Interviewer: The target is Ybl149 from Escherichia coli: MNFTAPVILIEAGVAFFQATGKRRLLEVVCRLADHIDRVFGPDEDKLQGYPGHPEIELALMRLYEVTEEPRYLALTNYFVEQRGVQPHYYDQRI

The starting nanobody, numbered sequentially along its chain, is: QVQLVESGGGLVQAGGSLRLSCAASGSTSRFLPMGWYRQAPGKQRELVAVIFRRGSTIYADSVEGRSTISSDNAKNTVYLQLSSLKPEDTAVYYCNAIRYIRGSRYGYEDYWGQGTQVTVSS

Computed backbone of the complex, before any changes:
Amino acid sequence: MNFTAPVILIEAGVAFFQATGKRRLLEVVCRLADHIDRVFGPDEDKLQGYPGHPEIELALMRLYEVTEEPRYLALTNYFVEQRGVQPHYYDQRI
Amino acid sequence: QVQLVESGGGLVQAGGSLRLSCAASGSTSRFLPMGWYRQAPGKQRELVAVIFRRGSTIYADSVEGRSTISSDNAKNTVYLQLSSLKPEDTAVYYCNAIRYIRGSRYGYEDYWGQGTQVTVSS
Repeated sequence: MNFTAPVILIEAGVAFFQATGKRRLLEVVCRLADHIDRVFGPDEDKLQGYPGHPEIELALMRLYEVTEEPRYLALTNYFVEQRGVQPHYYDQRI
Repeated sequence: QVQLVESGGGLVQAGGSLRLSCAASGSTSRFLPMGWYRQAPGKQRELVAVIFRRGSTIYADSVEGRSTISSDNAKNTVYLQLSSLKPEDTAVYYCNAIRYIRGSRYGYEDYWGQGTQVTVSS
């Protein structure tokens, strides 16, 4: 899965909320992050691995900062630790 | 009941160093990540550094090269060494951690310390 667009969107949603106080875009990018959380994880029915773009961890950290929802920091922890213990899911062809 | 207790803040001259400590008490579970955030008057709270359970770290650009986060997992304690301090580092520094809580609505809870003041004079 390519995370370039999700990273850009999450960062834009956070930045827009910080600049304006308006929550509509933030709520949209929260739903995107929640979708990622449902798809990736340690559970056996989820995708195991981590994205090829390391910026997802920073985007999720920023999302945690403005929402204070611990699940976003937990998802960040998952990607950081998967990146440290095994090859990236989509980069194993080498 | 889980508590995060910060210490090590204070007044220091520009160019100086401080070591902040955060001890977690009242928990039988290991925390996932632990980290430090700061808030200067009139500004939003911002990341400083996070250490993950397996030792990976993330630093904010503003402190890269001037800070080191480390942990003593046996004591549930994290440390933040700040060096080459600048007046713009003046803020309240907060410890943060999350852990999995059985029965929680989302399965995770976050915890924040009371904060420790760091003041850097020019």

Every structure and binding effect here is a computer prediction, not a measurement.

What does the nanobody replacement N96Y do?

Designer: It comes out behind in the prediction, so the starting design remains the baseline. N96, in CDR3, touches and hydrogen-bonds to the target's Y64. The mutant cannot be placed reliably, perhaps because tyrosine is too bulky there.

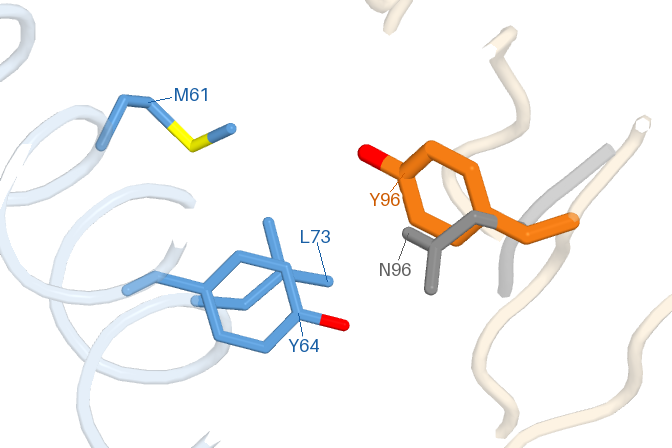
N96Y near M61, Y64 and L73, with the old side chain gray, the new one orange and target residues blue. Dashes in these pictures mark polar contacts in a single prediction; only those that persist from model to model count as bonds in the text.

Interviewer: And Y106L, also in CDR3?

Designer: The prediction is about level, and the baseline stays. Tyrosine rests against the target's R71, while leucine finds no lasting partner, so that contact seems dispensable here.

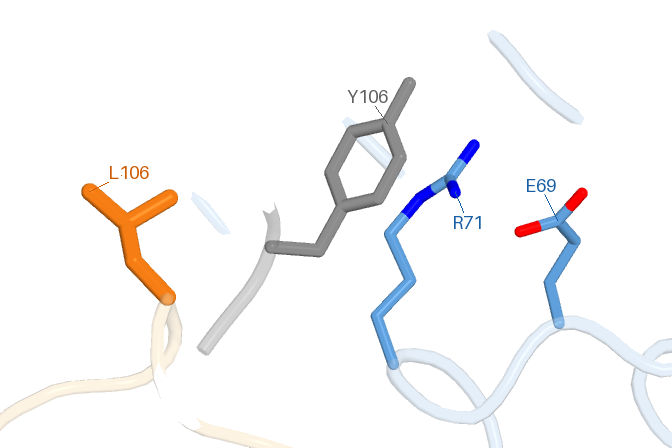
Y106L beside the target's E69 and R71.

Interviewer: What about P33L+G107D?

Designer: This mutant comes out ahead and becomes the baseline. In CDR1, P33 lies against the target's L73 and N77, whereas leucine only grazes M61 and L73. CDR3 position 107 has no stable contact either way.

The pose shifts, bringing the nanobody's L32 onto L73 and N77, and its I58 onto E57. Its R45 loses a salt bridge, N96 its hydrogen bond and F52 its contact with T76. The new seating may explain the gain, but neither replacement can be credited alone.

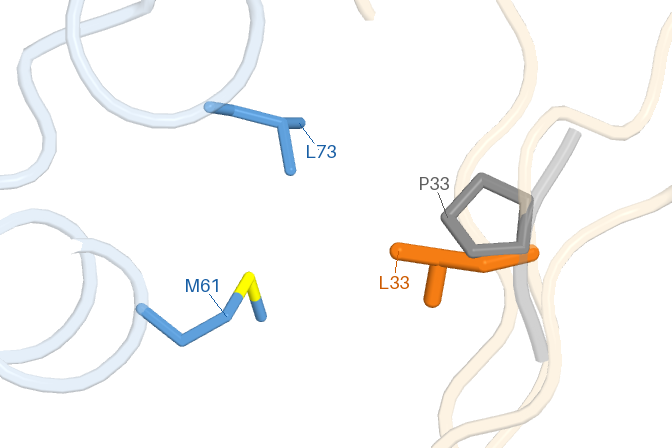
P33L near the target's M61 and L73, with the old binder laid onto the new pose.

Interviewer: How does L32H+F52L fare?

Designer: It falls far behind. In the baseline, L32 covers the target's L73 and N77, and CDR2's F52 covers N77 and V80. The mutant has no dependable pose, possibly because it disturbs neighboring hydrophobic contacts along one helix.

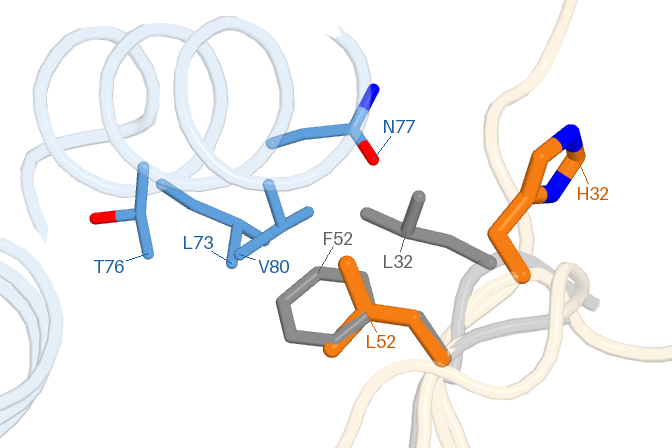
L32H+F52L laid onto the earlier pose, near the target's L73, N77 and V80.

Interviewer: And F52Q+Y106H?

Designer: The prediction puts it far behind, with no trustworthy placement. F52's ring against the target's N77 and V80 gives way to a polar amide, and Y106, now against A74, to a smaller ring. I suspect position 52, though the pair cannot prove it.

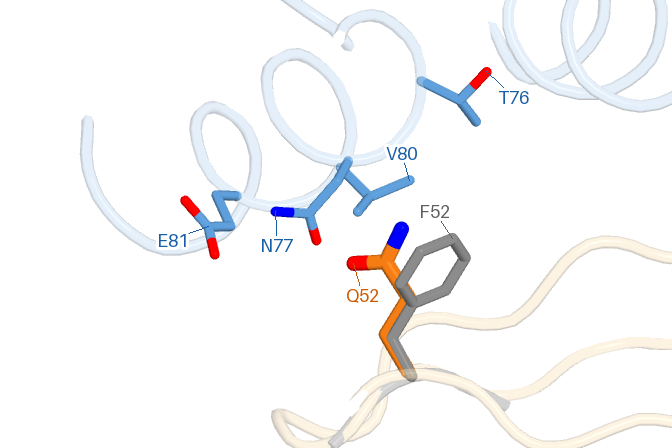
F52Q laid onto the earlier pose, near the target's T76, N77, V80 and E81.

Interviewer: What happens with S56N+D110P?

Designer: It comes out ahead, giving a new baseline. CDR2 position 56 touches the target's V80 as either serine or asparagine. In CDR3, proline gives up D110's hydrogen bond to the target's Y64, while the nanobody's D61 gains a salt bridge to R62. Proline might stiffen the loop usefully, but the two effects are not separated.

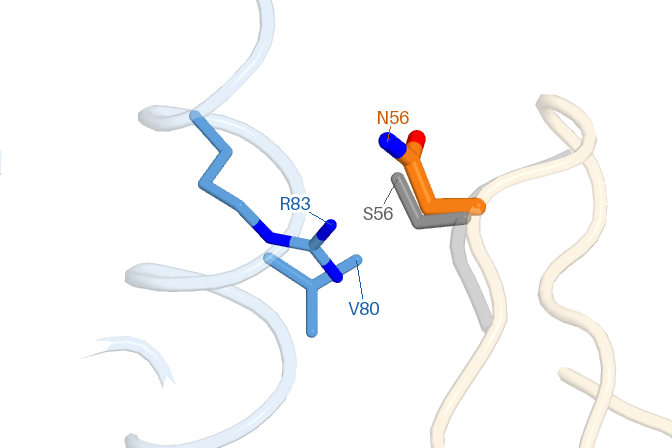
S56N beside the target's V80 and R83.

Interviewer: What about R53Y+I58L in CDR2?

Designer: That pair lands behind. Tyrosine loses R53's salt bridge to the target's E81 and finds no substitute. Position 58 keeps the target's E57 but trades its L58 for V80, and the bridge from the nanobody's D61 disappears. Lost charge pairing or altered packing could be responsible.

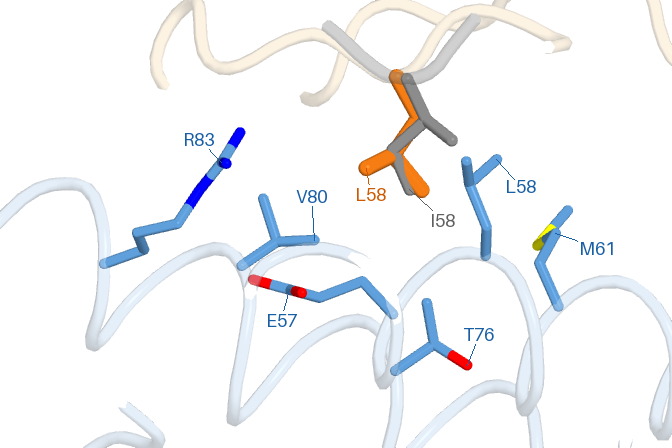
I58L among the target's E57, L58, M61 and V80.

Interviewer: And L32I?

Designer: It comes out far behind. Isoleucine still meets the target's L73 and N77, although framework Y37 loses a hydrogen bond to the target's E65. The contacts hardly explain so large a drop; branching nearer the backbone may fit poorly.

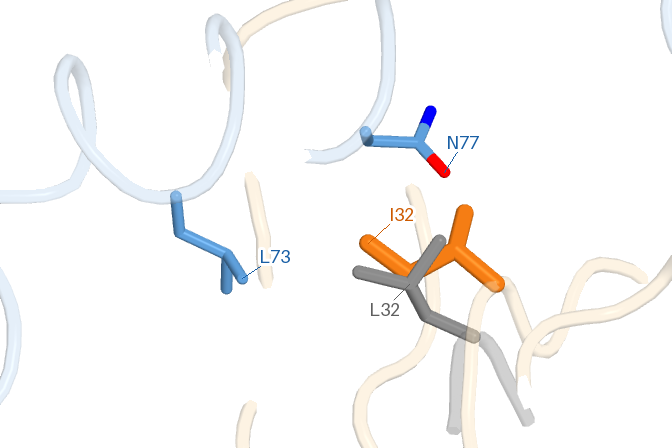
L32I against the target's L73 and N77.

Interviewer: What does Y59F do in CDR2?

Designer: It roughly ties, so the baseline stands. Either ring just brushes the target's L58, suggesting the hydroxyl matters little. The nanobody's R54 gains contact with E81, while its D61 loses the bridge to R62.

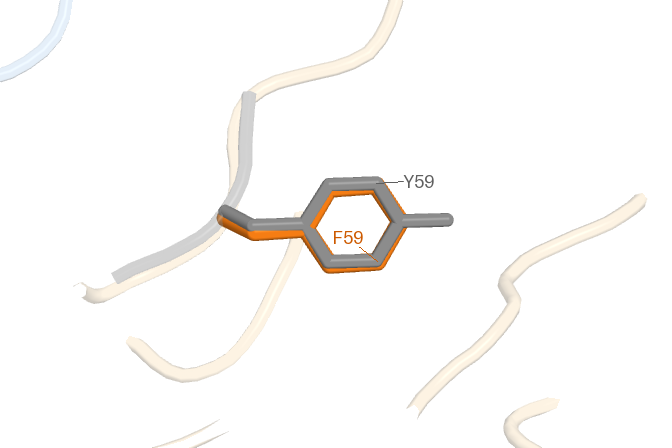
Y59F, with no target residue close enough to draw.

Interviewer: How about L33F+F52L?

Designer: Far behind in the prediction, with no reliable pose. A large ring replaces L33, which only skims the target's M61 and L73, while F52's ring is lost from N77 and V80. Both mutants containing F52L fare badly, but neither isolates it.

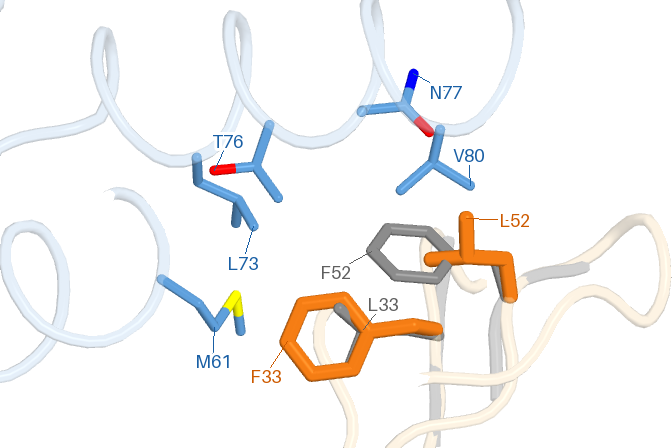
L33F+F52L laid onto the earlier pose, near the target's M61, L73, N77 and V80.

Interviewer: And L33S+I58L?

Designer: This one comes out behind. Serine loses L33's light hold on the target's M61 and L73, and position 58 again swaps the target's L58 for V80. The nanobody's R54 gains contact with E81, and its D61 bridge goes. Thinner hydrophobic packing is a plausible cause.

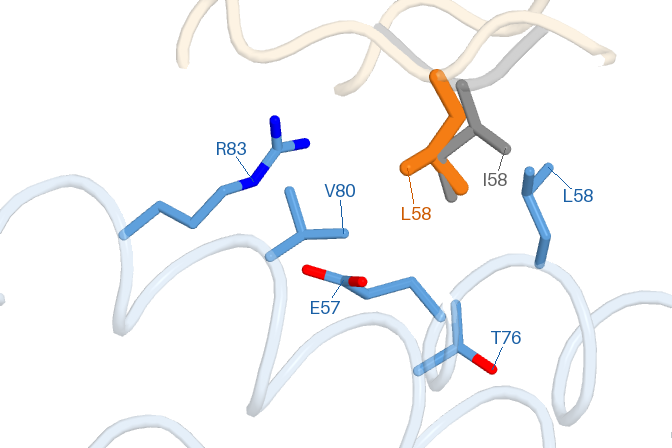
I58L near the target's E57, L58 and V80.

Interviewer: What about Y108V in CDR3?

Designer: Valine comes out ahead, and this mutant becomes the baseline. Tyrosine touches the target's P70 and L73; valine keeps only L73. Meanwhile the nanobody's R105 reaches A74 and its R54 settles against E81. A compact hydrophobic side chain may let the loop sit better.

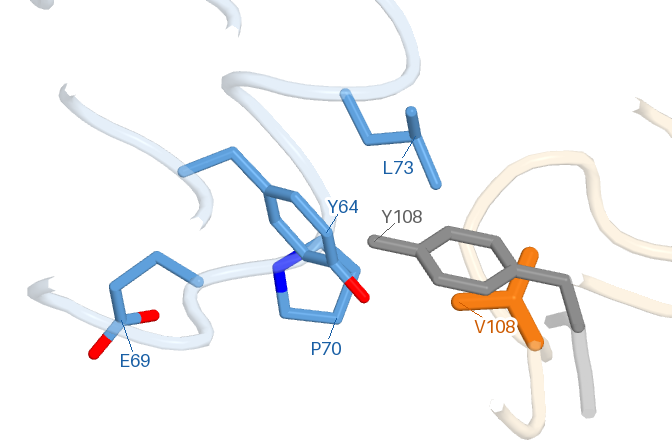
Y108V near the target's Y64, P70 and L73.

Interviewer: And I98V+S104G, in the same loop?

Designer: They come out about even, and neither is kept. Shortening I98 preserves contact with the target's L73 but loses Y64, and the nanobody's V108 moves from L73 to P70. Position 104 has no lasting contact before or after. The loop seems to absorb this trimming.

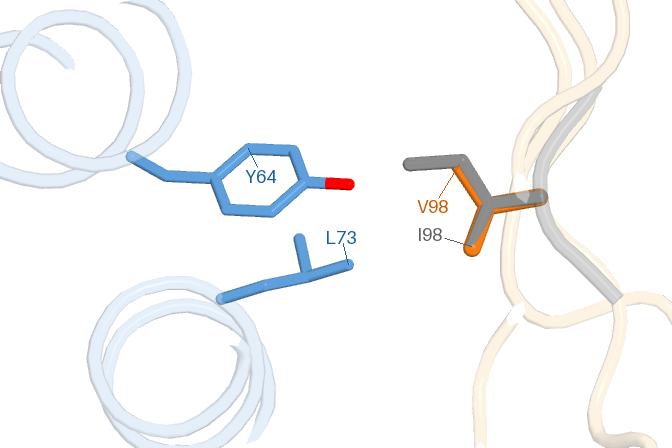
I98V beside the target's Y64 and L73.

Interviewer: What does L32H do alone?

Designer: It finishes behind. Histidine hydrogen-bonds to the target's N77 but gives up leucine's snug fit against L73 and N77. The nanobody's L33 and V108 gain contacts, while R54 loses its salt bridge to E81 and R105 leaves P42. Since isoleucine also falls behind, both leucine's shape and its hydrophobicity probably matter.

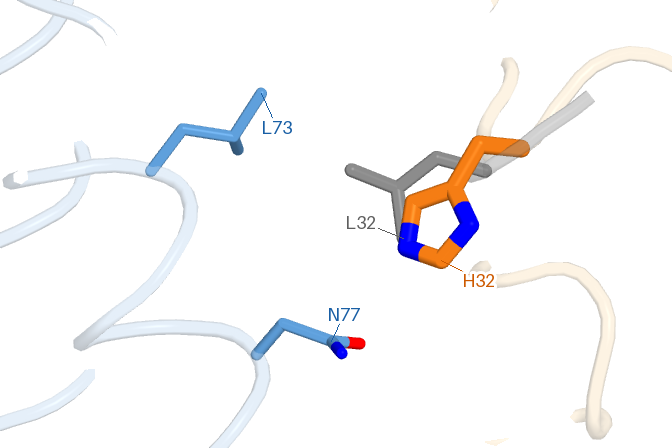
L32H beside the target's L73 and N77.

Interviewer: How does F52W+I98V fare?

Designer: The prediction places it behind. Tryptophan keeps the target's V80, adds M61 and T76, and hydrogen-bonds to N77, while V98 loses Y64 and scarcely reaches L73. Despite other gains nearby, the nanobody's T57 loses its backbone hydrogen bond to R83, R54 its packing with E81, and I58 its contact with V80. I98V was tolerated alongside S104G, so the larger ring may be displacing CDR2.

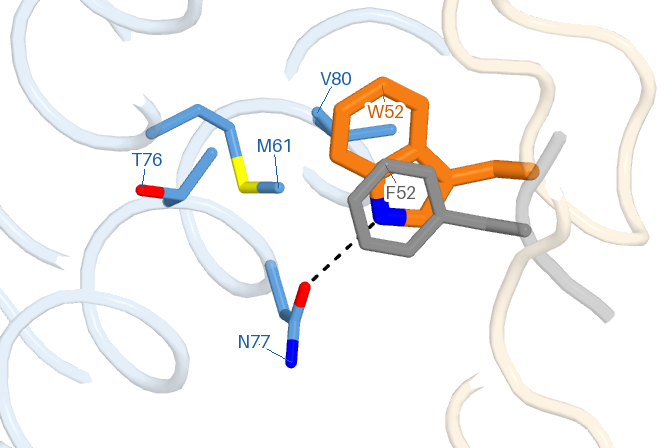
F52W among the target's M61, T76, N77 and V80.

Interviewer: And F52R+I58V?

Designer: It comes out far behind, without a credible pose. Arginine puts a charge where F52 meets the target's N77 and V80, and valine shortens a side chain spanning the target's E57, L58 and V80. Either could undermine CDR2's packing.

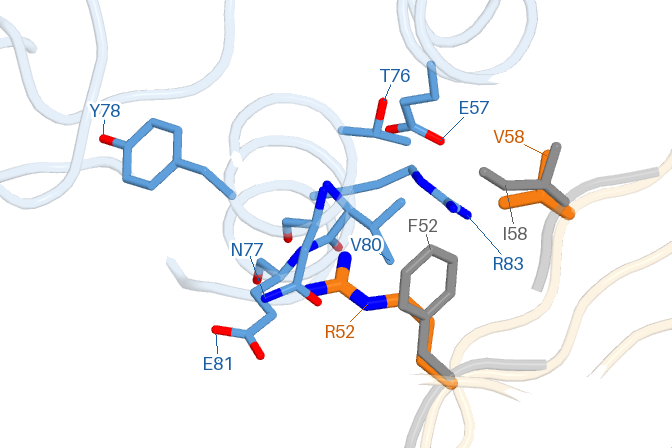
F52R+I58V laid onto the earlier pose, near the target's E57, N77, V80 and E81.

Interviewer: Which design is best overall?

Designer: The one carrying P33L+S56N+G107D+Y108V+D110P, far ahead of the start in the prediction, with a moderately confident interface: QVQLVESGGGLVQAGGSLRLSCAASGSTSRFLLMGWYRQAPGKQRELVAVIFRRGNTIYADSVEGRSTISSDNAKNTVYLQLSSLKPEDTAVYYCNAIRYIRGSRYDVEPYWGQGTQVTVSS

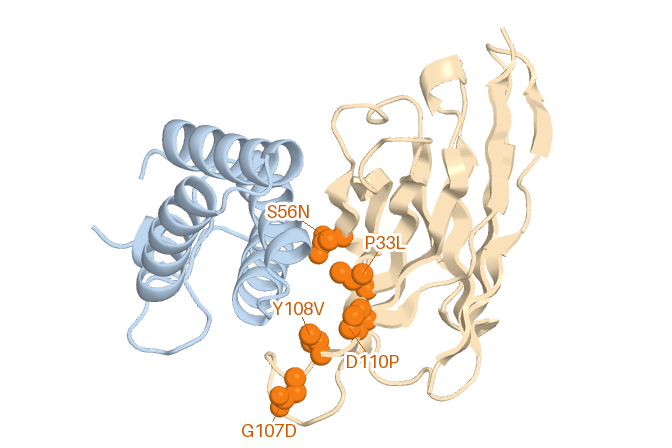
The final complex, with the target pale blue, the binder pale orange and the changed side chains as orange spheres.

Interviewer: What does this target want from a binder?

Designer: The predictions favor well-fitted hydrophobic side chains over its helical L73, N77 and V80. On the nanobody, that means leucine at 32, compact residues at 98 and 108, and probably phenylalanine at 52 and isoleucine at 58, though those two only ever change alongside other positions. Framework Y37, Q44 and L47 extend the interface to the target's E65, Q18 and M61.

Polar contacts complete it: the nanobody's R54 pairs with E81, T57 makes a backbone hydrogen bond with R83, and R105 pairs with the loop residue D43, despite the like-charged K46 nearby.

The predictions disfavor isoleucine or histidine at 32, tyrosine at 96, and every tested mutant that replaces F52 or I58. An added hydrogen bond does not appear to make up for a poorer fit.